Interviewer: The surface this binder covers is mostly helical, with exposed hydrophobic side chains bordered by polar and charged ones. It belongs to a DUF2285 domain-containing protein from an unclassified Mesorhizobium.

The target sequence, possibly one domain of that protein, is: MEEEAWIDNETPELAEVTPYDVAHFQTYAVLLMSEAMGLDWRKVARAILNIDAERQPERARRAWTSHLARARWLATSGCGQLQSDRLQ

The starting design, a 94-residue minibinder, is: MSEEERKAILKRHLMVGGAMNIKAAIEALGPSKQEVRDIFQEQKKQALAKHRKRMKKFGESDEDIKEVLDALDKFFDINMDEAVKLVEEVQAAN

Predicted starting complex, target first:
Amino acid sequence: MEEEAWIDNETPELAEVTPYDVAHFQTYAVLLMSEAMGLDWRKVARAILNIDAERQPERARRAWTSHLARARWLATSGCGQLQSDRLQ
Amino acid sequence: MSEEERKAILKRHLMVGGAMNIKAAIEALGPSKQEVRDIFQEQKKQALAKHRKRMKKFGESDEDIKEVLDALDKFFDINMDEAVKLVEEVQAAN
């Protein structure tokens, strides 16, 4: 229950790093690794996002899609934004 | 900037950033190779334990769990080695 409340159905689509993103950086890192491993998205949703894709397939699909897209944004554009704002 | 804040920023860049973003964080925050290794080892330990528990909760086989965790272990180590190389590059440039 608490873990399900911690993983939103969709990530924020903001152009800035959010508190949700900060709390989930390890999740994003592992998602990017799972992509490199070629893991099935249903297994990723269960193992990494804590969502039962067999019982909640639409929730699992939305969460997987949005979190992976967010992780890619963070890896390219989002971390650069943090660097620019925080490290000067 | 507090040491706690510095470490949090460094960790976030190491975990998710691409190579150029990681190098820039290394230049700005000045971590040692050992500090980078410690961060990756701590994050790997946490991630492996968390994902083992989740895979067991969902009834994944021991064989599938081992396969996934071994791969995560490997990717954490690959990313750590790349970040340590970036520390070496920054140190050599100074």

How do they fit together?

Designer: The binder's first two helices lie near target F25, A75 and C79, while its third and fourth cover the region from Q26 to D52. All structures and effects here are computed, not measured, and real binding may differ.

Interviewer: Binder N21, in helix 2, hydrogen-bonds to the target's A75 backbone and rests against C79. Does N21G push predicted affinity up or down?

Designer: Neither direction, it seems, so the starting design remains the running best. Glycine loses the hydrogen bond and only grazes C79. Binder M15 and V16 find target A29 and Y28, which may compensate, although V16 leaves A75.

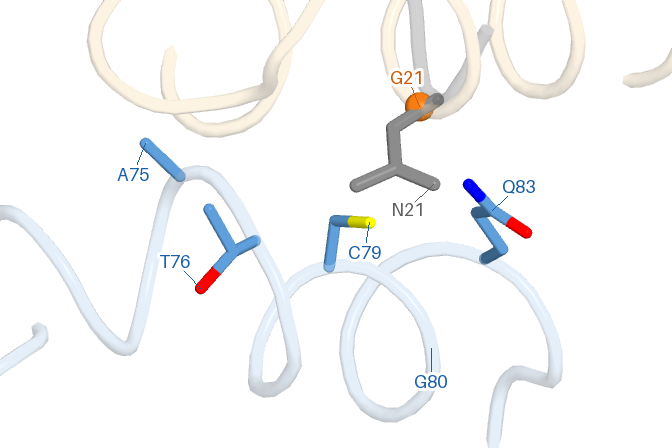
N21G near target A75, T76, C79 and Q83, with the old side chain in gray, the new in orange and target residues in blue. Here and below, any dashes link polar atoms that lie close in one sampled model; the description keeps to bonds found in a majority of the models.

Interviewer: I9W/N21I replaces that asparagine along with I9 in helix 1, which just brushes target L87. Is this variant expected to bind better?

Designer: No, binding stays about the same, and neither mutation is kept. The tryptophan reaches target L82 and Q83, and the isoleucine meets T76 and C79 without the hydrogen bond. The gains and losses may cancel.

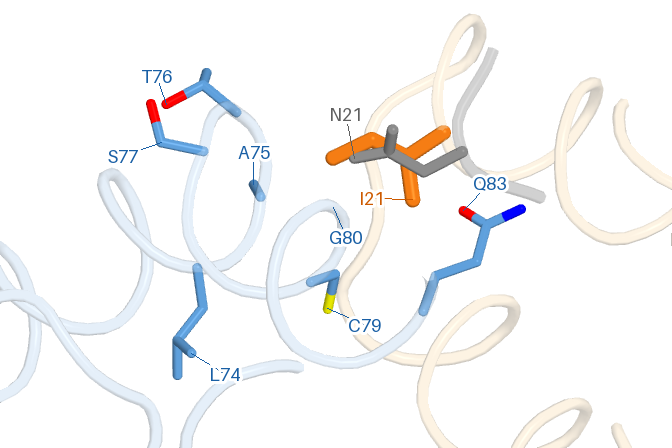
N21I beside target A75, T76, C79 and Q83.

Interviewer: F76, in binder helix 4, sits against target V30 and M33. How does F76E alter the modelled interaction?

Designer: It is greatly diminished, so F76 stays. Glutamate touches only M33, while binder A47 loses target Q26 and binder L72 loses M33. Placing a charge against this hydrophobic patch probably costs it favorable contact with water and unsettles the packing nearby.

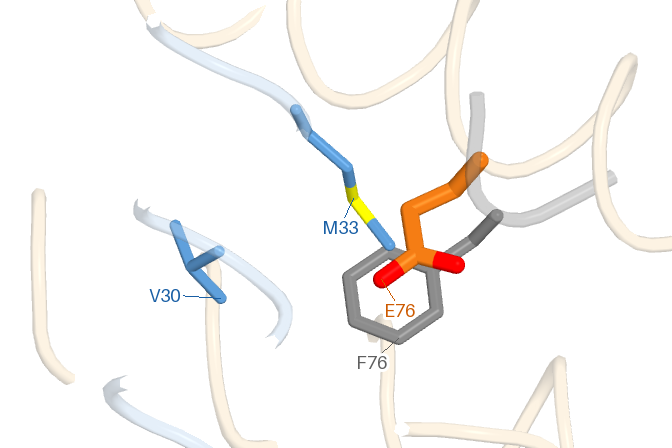
F76E beside target V30 and M33.

Interviewer: G18, in the loop after binder helix 1, makes a backbone-to-backbone hydrogen bond with target A75. Is predicted binding better after G18N, or not?

Designer: Better, yes, and this becomes the running best. The same hydrogen bond remains, so the contacts don't explain the gain. Asparagine is less flexible than glycine and may help hold the loop in position.

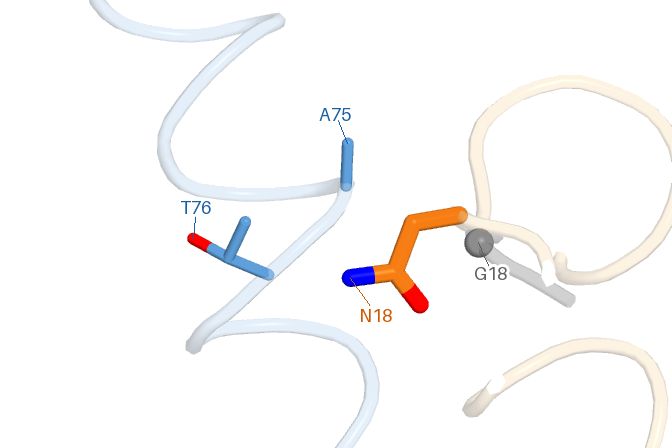
G18N next to target A75 and T76.

Interviewer: Binder R12, in helix 1, lies against target V22 and F25. Binder N21 now hydrogen-bonds to target Q83 and the A75 and T76 backbones, besides touching C79. Is R12F/N21V predicted to improve on the running best?

Designer: No, roughly equal, and it is set aside. The binder shifts, with phenylalanine settling among target F25, Y28, A29, L32, L74 and A75. Valine keeps only C79, and binder N18 loses its backbone bond. New hydrophobic packing may merely repay the lost hydrogen bonds.

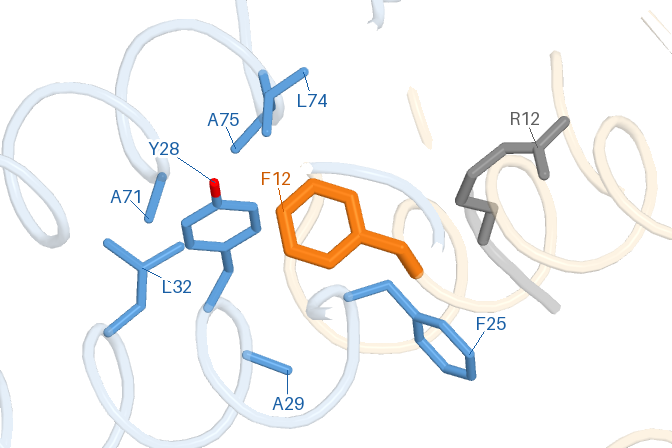
R12F among target F25, Y28, A29, L32, L74 and A75.

Interviewer: The binder's A47, in helix 3, touches target Q26. Would you expect A47M to move affinity up or down?

Designer: Down, so alanine stays. Methionine keeps Q26 and reaches target V30, but binder F76 loses its own contact with V30. The longer side chain may crowd out a more useful neighbor.

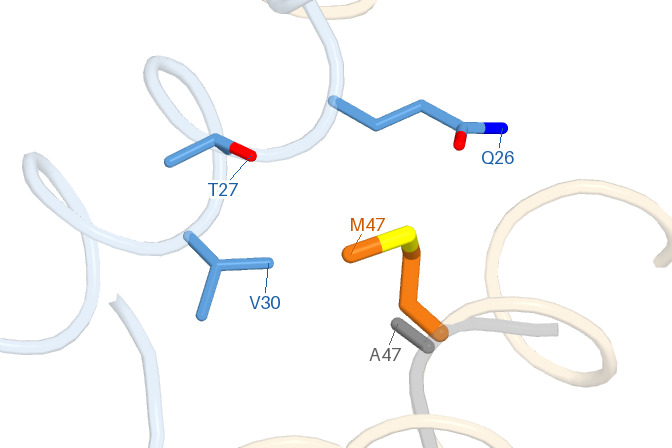
A47M near target Q26, T27 and V30.

Interviewer: Back at binder F76, which covers target V30 and M33, does F76S make for better predicted binding?

Designer: No, it binds worse in the prediction and is dropped. Serine scarcely reaches M33, and binder A47 and L72 again lose target Q26 and M33. Since serine is uncharged, losing the large hydrophobic ring seems costly in itself.

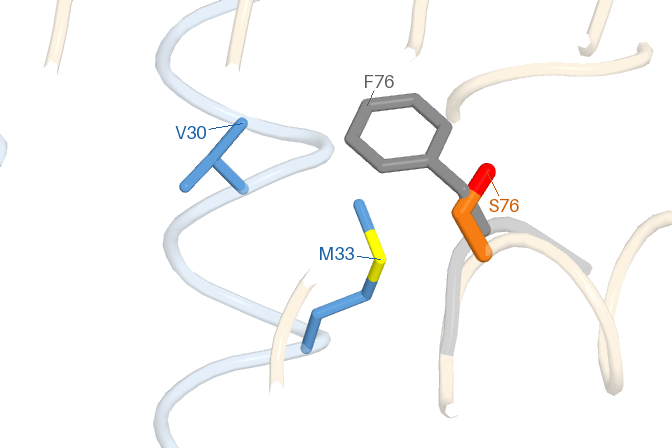
F76S beside target V30 and M33.

Interviewer: In helix 3, binder A47 touches target Q26, while binder R54 lies along target A47 and N50 and hydrogen-bonds to the I48 backbone. What does A47L/R54K do to the computed interaction?

Designer: It weakens sharply, and neither mutation is kept. Leucine reaches target V30 and binder F76 loses it, as with methionine, suggesting crowding again. Lysine retains only the I48 bond, and binder K57 loses its hydrogen bond to target N50. This pair alone can't apportion the damage.

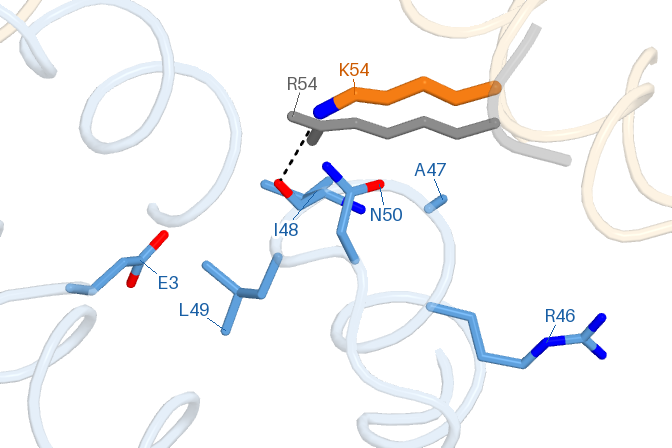
R54K near target R46, A47, I48 and N50.

Interviewer: F58, at the end of binder helix 3, contacts target R46, N50, I51 and D52. Is binding expected to be better after F58Y?

Designer: Not better, essentially unchanged, so phenylalanine stays. Tyrosine keeps R46 and D52, hydrogen-bonds to N50 and gives up I51. Either aromatic ring seems to suit this polar edge.

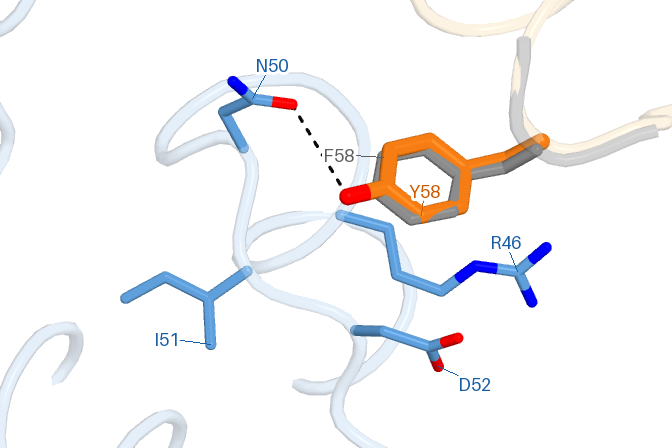
F58Y against target R46, N50, I51 and D52.

Interviewer: F58I/E60Q replaces that same ring, plus the binder loop glutamate that forms a salt bridge with target R46. Is it a predicted improvement on the running best?

Designer: No, a step backward, and it isn't carried forward. Isoleucine only skims R46 and N50, and glutamine touches R46 without pairing charges. Binder K57 also loses its bond to N50. The missing ring, the missing charge or both could be responsible.

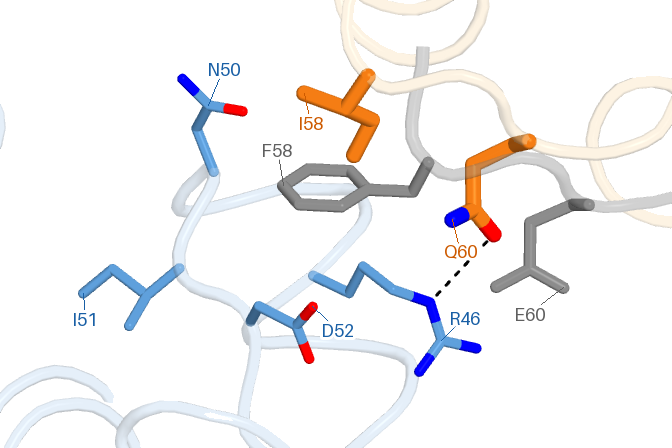
F58I/E60Q near target R46, N50, I51 and D52.

Interviewer: Binder R12 meets target V22 and F25, and binder F76 meets V30 and M33. Which way does R12Y/F76R push predicted affinity?

Designer: Down, so the running best stands. Tyrosine contacts target F25, L74, C79 and L82, while arginine holds M33 but not V30. Given the glutamate and serine results, I suspect the loss of F76, though this variant doesn't isolate it.

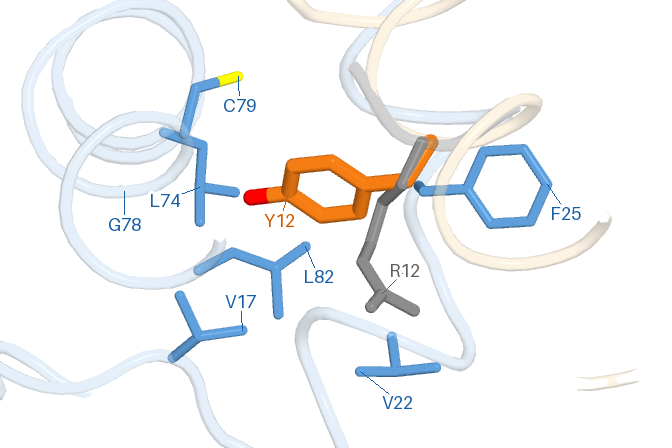
R12Y among target V22, F25, L74, C79 and L82.

Interviewer: Binder N21 still touches target C79 and hydrogen-bonds to A75, T76 and Q83. Does N21P improve modelled binding?

Designer: No, it is worse, and asparagine stays. Proline keeps only C79, binder H13 loses target C79 and Q83, and binder V16 loses A29. Variants with glycine, isoleucine or valine also lack those hydrogen bonds yet hold level, so proline's constrained backbone may be distorting the start of helix 2.

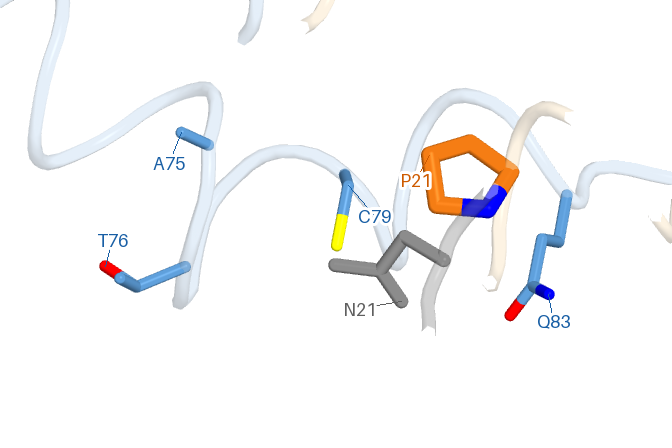
N21P beside target A75, T76, C79 and Q83.

Interviewer: Take R54K alone, replacing the binder arginine that touches target A47 and N50 and bonds to the I48 backbone. How does the predicted interaction change?

Designer: It is diminished, so arginine stays. Lysine keeps I48 and N50 and even gains a salt bridge with target E4, but it leaves target A47, and binder K57 again loses its N50 bond. Arginine's broader tip may fit better here. The larger drop with A47L/R54K suggests that leucine adds its own penalty.

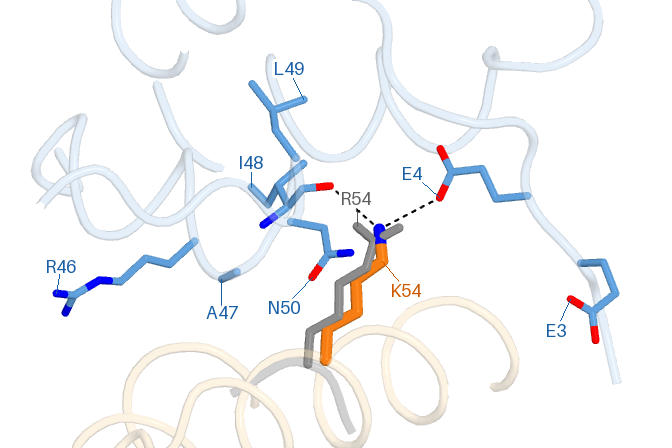
R54K near target E4, A47, I48 and N50.

Interviewer: Binder H13, in helix 1, contacts target C79, L82 and Q83. Binder H51, in helix 3, touches target V30 and I48 and hydrogen-bonds to the A47 backbone. Is predicted binding better after H13I/H51F, or not?

Designer: Better, yes, and both join G18N in the running best. Isoleucine rests on C79 and Q83, and phenylalanine fits against target V30, A47 and I48. Binder R54 now bonds to the target's A47 backbone. Nonpolar side chains may match these largely hydrophobic spots better than histidine, but neither mutation can take the credit alone.

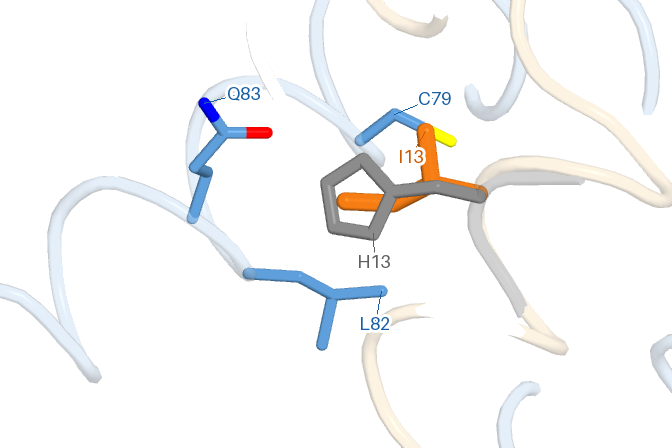
H13I against target C79, L82 and Q83.

Interviewer: N18G restores glycine in the binder loop, where asparagine makes the backbone bond to target A75. Is that predicted to improve on the running best?

Designer: No, it is a step backward, so N18 stays. The bond survives, but binder V16 loses target L74 and A75, and binder A25 loses a backbone hydrogen bond to target Q83. That fits the idea that a more flexible loop loosens its surroundings.

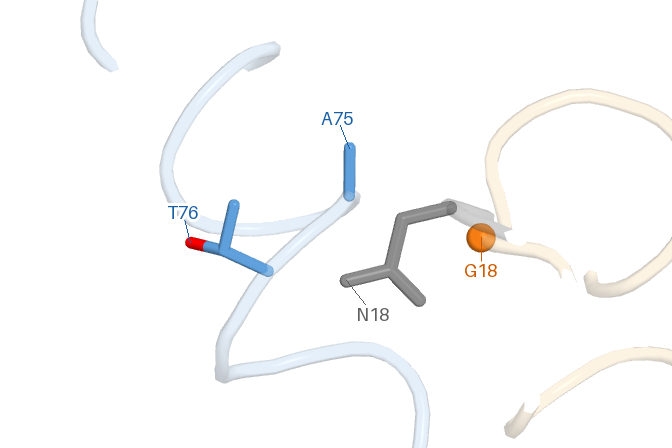
N18G next to target A75 and T76.

Interviewer: Binder E5, in helix 1, forms a salt bridge with target R86, and binder F75, in helix 4, covers target M33, A36 and M37. Does E5Y/F75L send computed affinity up or down?

Designer: Neither, it seems, and the pair isn't kept. Tyrosine lies against R86 and trades the salt bridge for a hydrogen bond. Leucine holds both methionines but not A36. Each may be an adequate substitute, or their effects may offset.

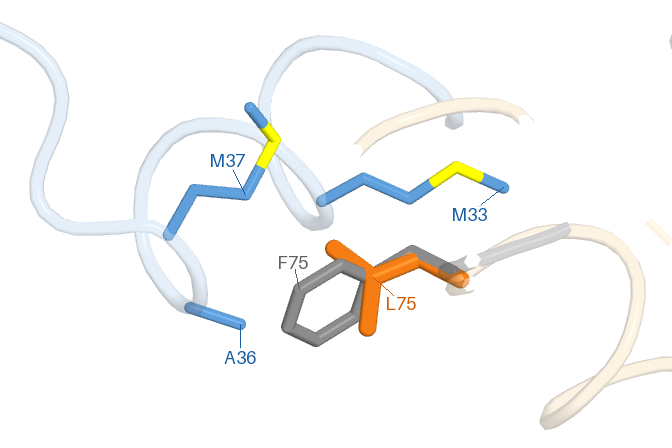
F75L beside target M33, A36 and M37.

Interviewer: F75A cuts that same binder ring, over target M33, A36 and M37, down to a methyl group. Is the variant expected to bind better?

Designer: Yes, predicted binding goes up, making it the running best. Alanine still touches both methionines. Farther off, binder K11 and M15 meet target F25 and binder N18 nestles against target A75, although some other contacts lapse, including binder L72 with target V30. Less bulk here may let the whole binder seat more comfortably.

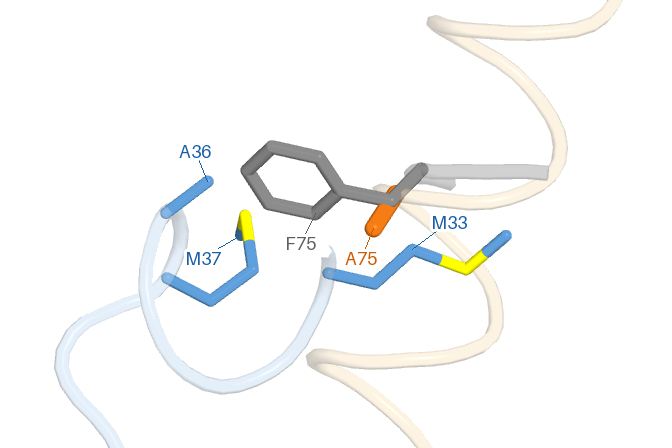
F75A beside target M33, A36 and M37.

Interviewer: Which design comes out best overall?

Designer: The one carrying H13I/G18N/H51F/F75A. It is predicted to bind far better than the start, and its interface is modelled with confidence.

Its sequence is: MSEEERKAILKRILMVGNAMNIKAAIEALGPSKQEVRDIFQEQKKQALAKFRKRMKKFGESDEDIKEVLDALDKAFDINMDEAVKLVEEVQAAN

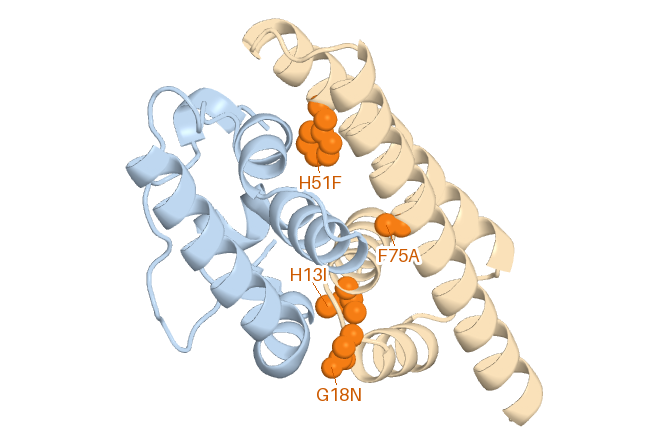
The whole final complex, with the target in pale blue, the binder in pale orange and the H13I/G18N/H51F/F75A side chains as orange spheres.

Interviewer: What does this target want from a binder, then?

Designer: The predictions favor hydrophobic cover over target V30, M33 and I48, supplied by binder F76 and F51, the latter assessed only alongside I13 at target C79. They favor alanine at nearby binder positions 47 and 75, where a larger side chain can touch more of the target and still fare worse.

At the polar edge around target R46 and N50, they favor arginine at binder position 54, and an aromatic ring at 58 together with glutamate at 60. Beside target A75, they prefer asparagine to glycine at binder position 18, while 21 appears fairly tolerant.

They argue against charged or small polar residues at binder position 76, bulk at 47, lysine at 54 and proline at 21.